# Reading a minibinder interface on a spore coat protein

The surface our binder covers, on a spore coat protein from Bacillales, consists mainly of a helix and the edge of a neighboring β-strand. The 73-residue minibinder lays its own helix against the first and pairs a strand with the second.

Target sequence: MGEKEQDKIKIDDSLNNLESILKTIYETQNKAKLVIFKGILHETIPIVLFTTTTYEPYLAYGTTSSSQTEFRTRFFRIEDIVNKLVYLSLLCPMDVEGNYLDTMRIPYRLEKTKIIVSASLQNFCSVQCIDPKLVNRLSINIGDKW

Starting binder: SFERRVVRAVRRFLRRFMGRDDEDAAYASSWFRVRRSSDDDDDDVLVTIEVTTEDEDGNETTEIIYISDDDDD

This is the structural model for those sequences.
């Protein structure tokens, strides 16, 4: 039947569903820049992107400029989406004391960096959003004298 | 439409975490996977939204929302 054949013909896998999702996240971040939301909305929605081929988190590597410490992360902020490319800034996972922690779990804190990478939206099949309150979360004084 | 339903679901999740004055122990994550769930039949594209919340004791709960393209809009 001709319509079944037409229904089976897909325009790209997903029909831009991931693109729409990522754009929605990006647009929500941008609302926080509005003066009426200053100090009210979080400015960063951390994300984890999963690759189409392995279903593993996309990983990026960075180096802190102050200490030359290498880190790797699966956590990003969307900085821009242009022509099916997503531009991502790296978020460095930190422990409660503010030290880099290479972990498979959701960290206590995510620290925003100036390191930006780009990737094709076609590389990803899913996205995970992390609680924005973790971004630049204040350290806990575990060693506090009191 | 299917795309609009997906976007609406994502916005609802994001509203849950943006600008909320809630408990500090809440970690929320969600992910969206677009899959082709069929071969030749009138199959739908399935989008899965998983929302994970972690309380202050480290207990995780995950809510899964399925959005399918089972009806043409």
């Amino acid at each position: 039947m001709g319509e079944k054949e037409q229904d089976k013909i897909k325009i790209d896998d997903s029909l831009n569903n991931l693109e729409s999702i990522l754009k929605t996240i990006y647009e929500t971040q941008n609302k926080a820049k509005l003066v009426i939301f200053k100090g009210i909305l979080h400015e960063t929605i951390p994300i984890v992107l999963f690759t189409t081929t392995t279903y593993e988190p996309y990983l990026a590597y960075g180096t802190t400029s102050s200490s030359q410490t290498e880190f790797r992360t699966r956590f990003f902020r969307i900085e821009d989406i242009v022509n099916k490319l997503v531009y991502l800034s790296l978020l460095c996972p930190m422990d409660v004391e503010g030290n880099y922690l290479d972990t498979m779990r959701i960290p206590y804190r995510l620290e925003k960096t100036k390191i930006i990478v780009s990737a094709s939206l076609q590389n990803f099949c899913s996205v995970q959003c992390i609680d924005p309150k973790l971004v630049n979360r204040l350290s806990i004084n575990i060693g506090d004298k009191w | 439409s299917f795309e609009r339903r997906v976007v609406r679901a994502v916005r609802r999740f994001l509203r849950r975490f943006m600008g909320r004055d809630d408990e500090d122990a809440a970690y929320a994550s969600s992910w969206f996977r677009v899959r082709r769930s069929s071969d030749d039949d009138d199959d739908d594209v399935l989008v899965t939204i998983e929302v994970t919340t972690e309380d202050e004791d480290g207990n995780e709960t995950t809510e899964i929302i399925y959005i399918s393209d089972d009806d043409d809009d």

All structures here, and every gain or loss in binding, are computed predictions that no measurement has checked. Each trial mutates the best binder so far, called the reference, and is compared with it. Residues belong to the binder unless marked as the target's.

## The helix face and the paired strand

E3 hydrogen-bonds to target S20, R11 rests on target T24, and A28 pairs its backbone with target D131. Is predicted binding diminished by E to N at position 3, R to E at position 11 and A to M at position 28?

No, it is about the same, and the reference stays. All three keep their partners, and M28 adds a hydrogen bond to target D131. These positions appear to allow some variety.

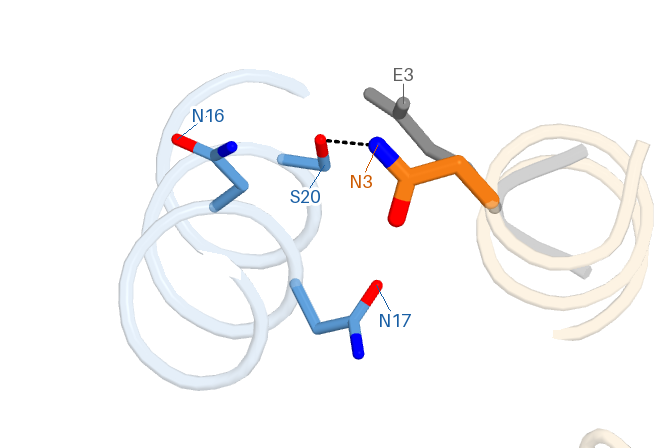
E to N at position 3, with the old side chain gray, the new one orange, and target N16, N17 and S20 blue. The close-ups each come from a single predicted structure, whose polar contacts are dashed; the discussion ignores those that don't recur across predictions.

L14 and M18 share target T28 and I45, while F32 lies against target I21, V127 and C129. Do L to N at position 14, M to Y at position 18 and F to Y at position 32 tighten or loosen the modelled complex?

They loosen it greatly, leaving no reliable placement for the binder. Each adds a polar group to a largely hydrophobic patch, where shedding water is probably costly.

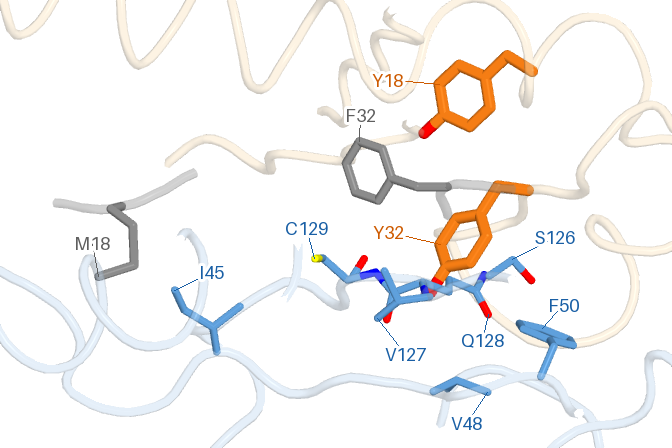
F to Y at position 32 and M to Y at position 18, overlaid on the reference pose near target I45, V127 and C129.

V10 touches target I21 and T24, S29 hydrogen-bonds to target Q128, and W31 covers target F50 and Q128. Do V to L at position 10, S to L at position 29 and W to F at position 31 hurt binding?

Yes, they are predicted to hurt it. L10 and F31 keep the same neighbors, but L29 only grazes the target. The lost hydrogen bond may matter, as may the extra bulk at position 10.

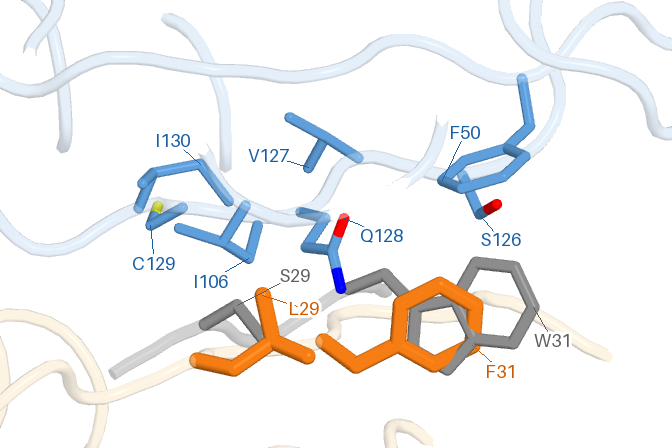
W to F at position 31 and S to L at position 29, beside target F50, I106 and Q128.

With W31 back on target F50 and Q128, notice that V47 touches target N17 and E54 has no steady partner. What happens with W to K at position 31, V to T at position 47 and E to N at position 54?

Predicted binding deteriorates. The pose is too uncertain for contacts to tell us which mutation is responsible.

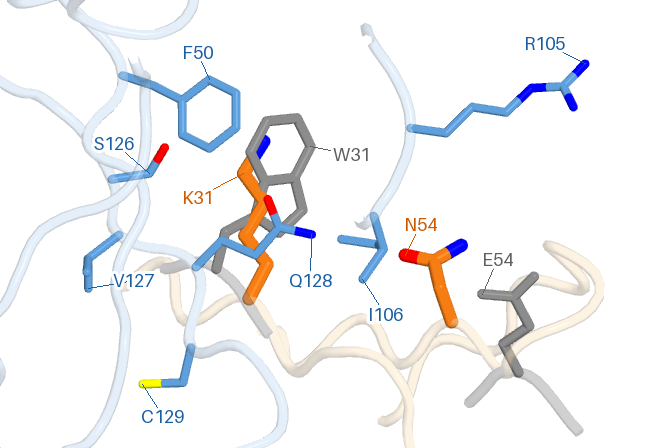
W to K at position 31 and E to N at position 54, with target F50, R105, I106 and Q128.

E3 and S29 hydrogen-bond to target S20 and Q128, respectively. Is computed binding diminished in the variant with E to M at position 3 and S to R at position 29?

No, it stays level, and we keep the reference. M3 leans on target N17, R29 skims target I106 and D131, and R11 nears the like-charged target K31. Both hydrogen bonds disappear, suggesting that neither is essential.

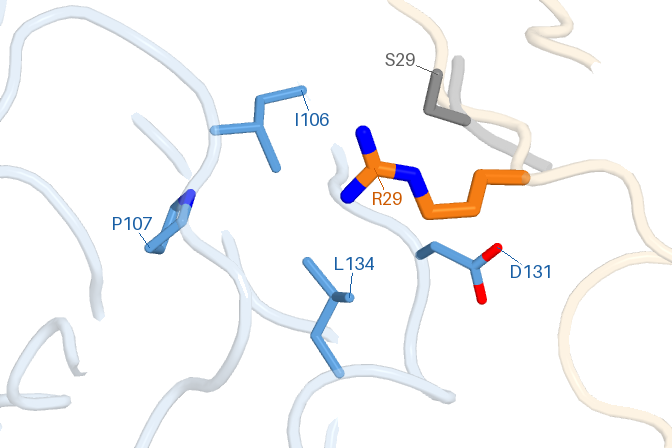
S to R at position 29, with the old binder overlaid on the new pose near target I106, P107, D131 and L134.

## Along the binder's helix

F17 rests on target P132, while D43, in a loop, makes no lasting contact. In the model, do F to L at position 17 and D to N at position 43 tighten or loosen the complex?

They tighten it, and both enter the reference. L17 reaches target C129 as well as P132, although V47 leaves target N17. Leucine may fit this corner better than a rigid ring, but removing the loop's charge at position 43 could also contribute.

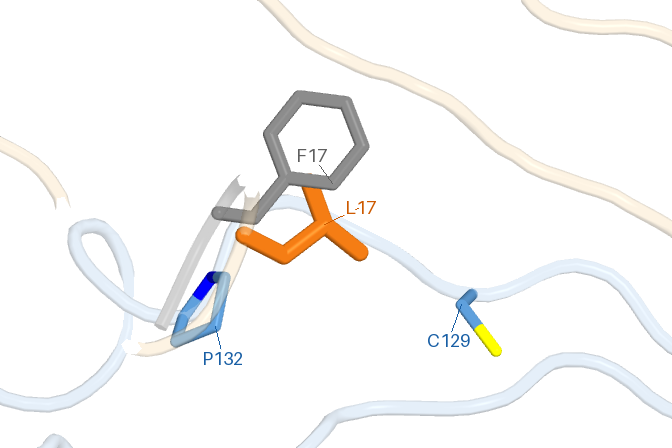
F to L at position 17, beside target C129 and P132.

E3 still bonds to target S20, and L14 nestles among target T24, I25, T28 and I45. Do E to D at position 3 and L to M at position 14 hurt predicted binding?

Yes, they do. D3 merely brushes target N17, M14 loses target T24, and the backbone bonds from S30 and F32 to target C129 and V127 vanish. Altered helix packing may be pulling the strand out of position.

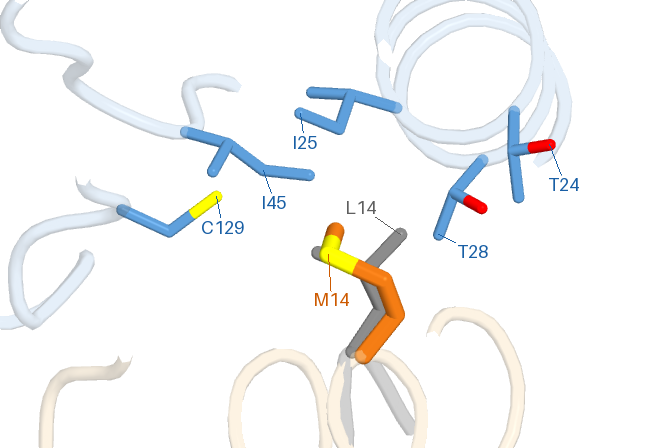
L to M at position 14, among target T24, I25, T28, I45 and C129.

F2 has no steady partner in this reference, whereas E3 has target S20. What happens to binding with F to Y at position 2 and E to Q at position 3?

It is expected to deteriorate. Both new residues make only glancing contact, the bond to target S20 goes, and F32 leaves target I21. Since that bond seemed dispensable earlier, the disturbed packing may matter more.

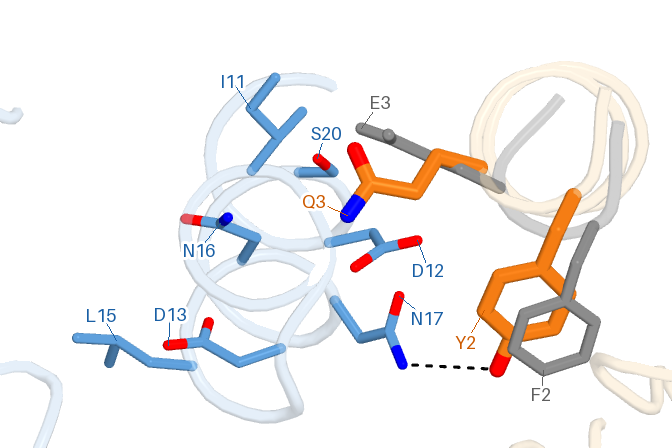
E to Q at position 3 and F to Y at position 2, near target D13, N16, N17 and S20.

F2 remains unengaged, R11 forms a salt bridge with target E27, and F32 spans target I21, V127 and C129. Is predicted binding diminished by F to N at position 2, R to A at position 11 and F to M at position 32?

Yes, severely, and no dependable pose emerges. Position 11 has already tolerated a charge reversal, so losing the F32 ring is a likelier cause, though it is not tested alone.

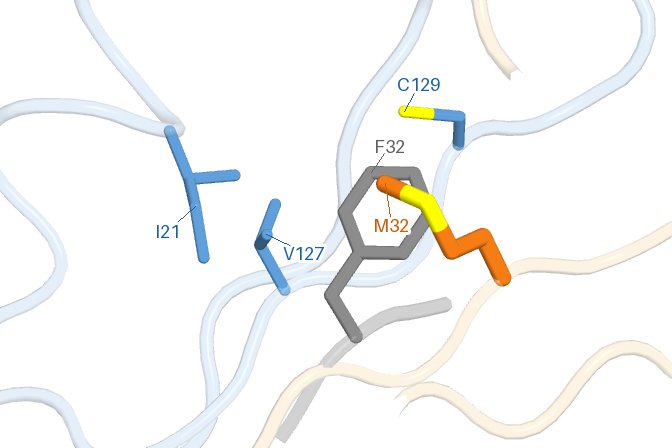
F to M at position 32, overlaid on the reference pose beside target I21, V127 and C129.

## Where helix and strand meet the target

L14 sits against the target helix, V34 touches target L18 and pairs with target C125, and R36 has no stable contact. Do L to M at position 14, V to R at position 34 and R to P at position 36 tighten or loosen the modelled complex?

They loosen it sharply, and the binder's placement becomes uncertain. Arginine may be too large and charged for the valine's site, and proline, lacking a backbone NH, may disrupt the strand.

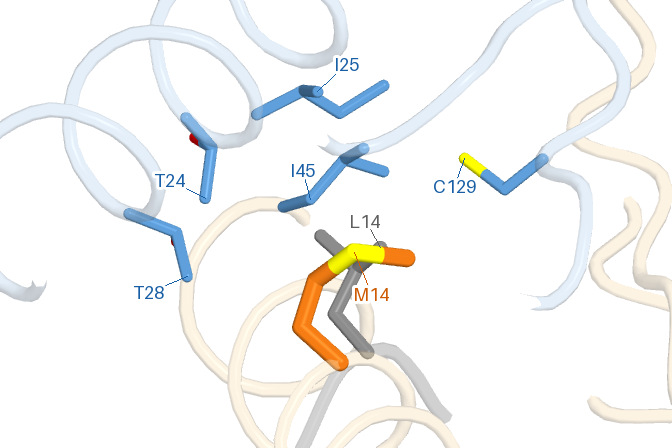
L to M at position 14, with target T24, I25, T28 and I45.

V10 meets target I21 and T24, A26 grazes target D131 and K133, and S30 pairs with target C129. Do V to L at position 10, A to G at position 26 and S to T at position 30 hurt binding?

Yes, according to the prediction. L10 and T30 keep those contacts, G26 brushes only target D131, and R11 leaves target T24. These shifts explain little, though a second setback involving L10 suggests limited room there.

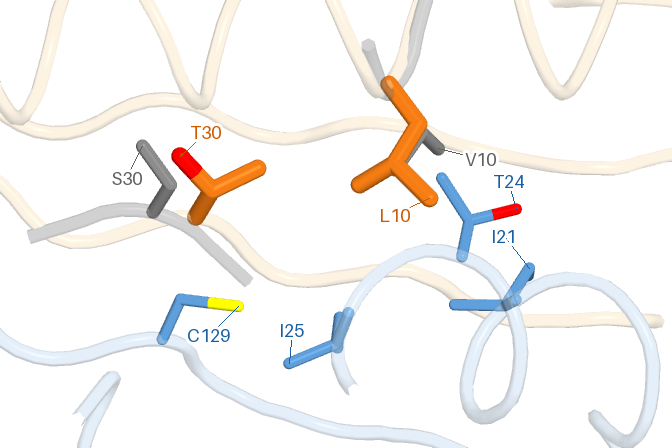
V to L at position 10 and S to T at position 30, near target I21, T24 and C129.

Recall E3 on target S20, and V34 on target L18 and C125. What happens when the binder carries E to L at position 3 and V to I at position 34?

Computed binding deteriorates. L3 lies against target N17 and S20. I34 shifts to target I21 and loses its backbone bond, while the F32 ring loses target I21 and V127. One extra carbon may be enough to crowd that ring.

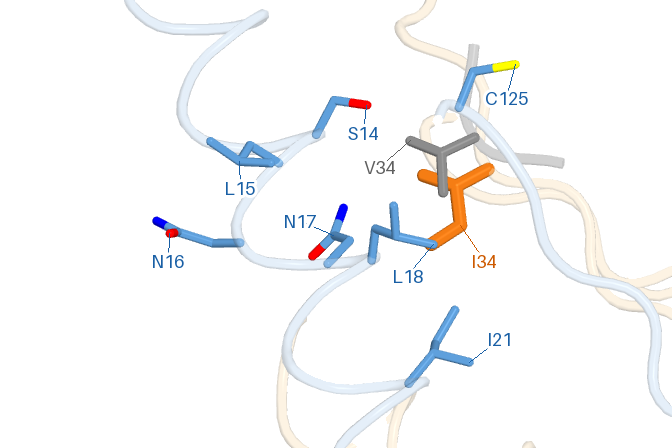
V to I at position 34, with target S14, L18, I21 and C125.

E3 and V10 contact the target helix, and R20 lightly touches target H42 and K133. Is modelled binding diminished by E to I at position 3, V to P at position 10 and R to W at position 20?

Yes, greatly. There is no trustworthy pose to inspect, but a proline in mid-helix plausibly distorts the whole contact face.

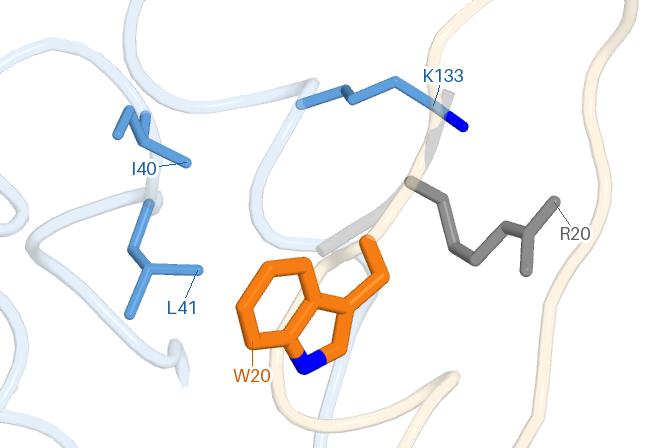
R to W at position 20, overlaid on the reference pose near target I40, L41 and K133.

## Side chains of the paired strand

W31 covers target F50 and Q128, R33 touches target S126, and D40 has no regular partner. In the model, do W to K at position 31, R to E at position 33 and D to G at position 40 tighten or loosen the complex?

They tighten it, and all three join the reference. K31 and E33 keep the same partners, S29 gains target I130, and F32 gains a hydrogen bond to target S126. Two positions apart on a strand, K31 and E33 face the same way and may attract each other. That could explain why K31 fares differently in the earlier trial, beside R33, although the other mutations differ too.

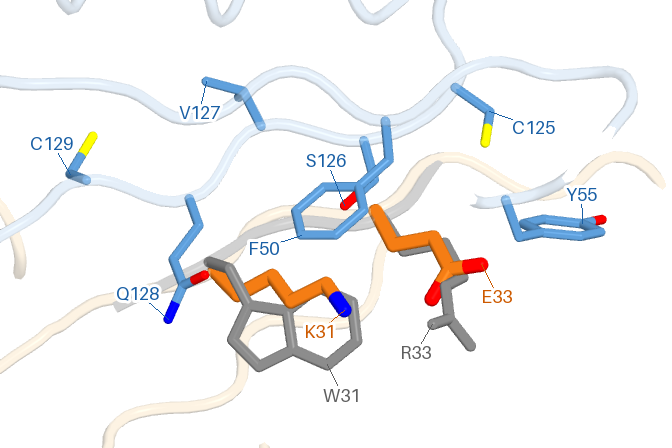
W to K at position 31 and R to E at position 33, by target F50, Y55, S126 and Q128.

Y27 touches target I106 and D131, while A28 and S30 pair with target D131 and C129. Do Y to F at position 27, A to M at position 28 and S to I at position 30 hurt predicted binding?

No, they help, and this variant becomes the reference. F27 adds target I130 and L134, and the strand pairing holds, though L17 loses target C129 and F32 its bond to target S126. Without the hydroxyl, the ring may settle better among hydrophobic neighbors, and β-branched isoleucine may steady the strand.

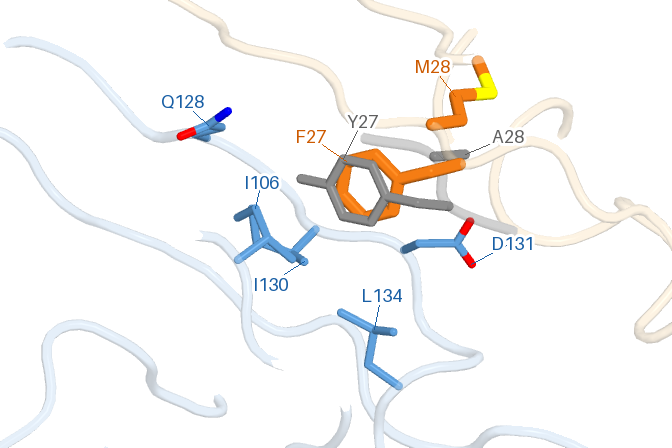
Y to F at position 27 and A to M at position 28, near target I106, I130, D131 and L134.

I30 pairs with target C129, F32 contacts target I21, V127 and C129, and N43 has no steady contact. What happens with I to Q at position 30, F to L at position 32 and N to T at position 43?

Predicted binding deteriorates sharply. Both backbone bonds survive and Q30 touches target C129, but L32 falls short of that cysteine. L14 loses it too, and S29 loses its bond to target Q128. Leucine may underfill the ring's space, though Q30 could share the blame.

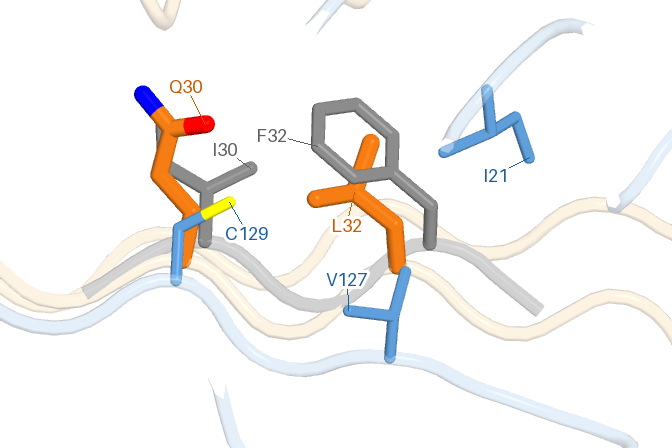
F to L at position 32 and I to Q at position 30, beside target I21, V127 and C129.

## The whole interface

The best design overall is predicted to bind far better than the start, and its sequence is: SFERRVVRAVRRFLRRLMGRDDEDAAFMSIKFEVRRSSDGDDNDVLVTIEVTTEDEDGNETTEIIYISDDDDD

It carries the new residues L17, F27, M28, I30, K31, E33, G40 and N43.

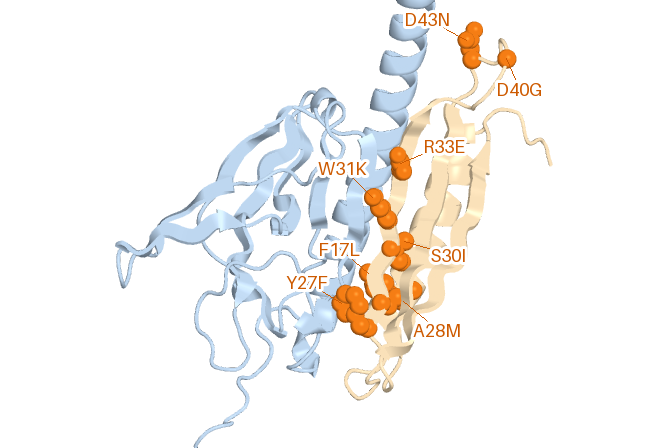
The final complex, with the target pale blue, the binder pale orange, and side chains that differ from the start as orange spheres.

So what does this target want? The predictions favor a strand whose positions 28, 30, 32 and 34 pair with the backbone of target D131, C129, V127 and C125. They also favor a closely fitted hydrophobic core of V10, L14, F32 and V34, flanked by V6, L17 and M18. Around it, they prefer a nonpolar ring at position 27, isoleucine at 30, and lysine with glutamate at 31 and 33, although each gain comes from a group of mutations.

The hydrogen bonds at positions 3 and 29 look negotiable. The core looks much less so, since every trial that alters position 10, 14, 32 or 34 weakens predicted binding. The predictions argue against polar groups in that core, even modest changes to its side-chain shapes, and proline in the contacting helix or strand.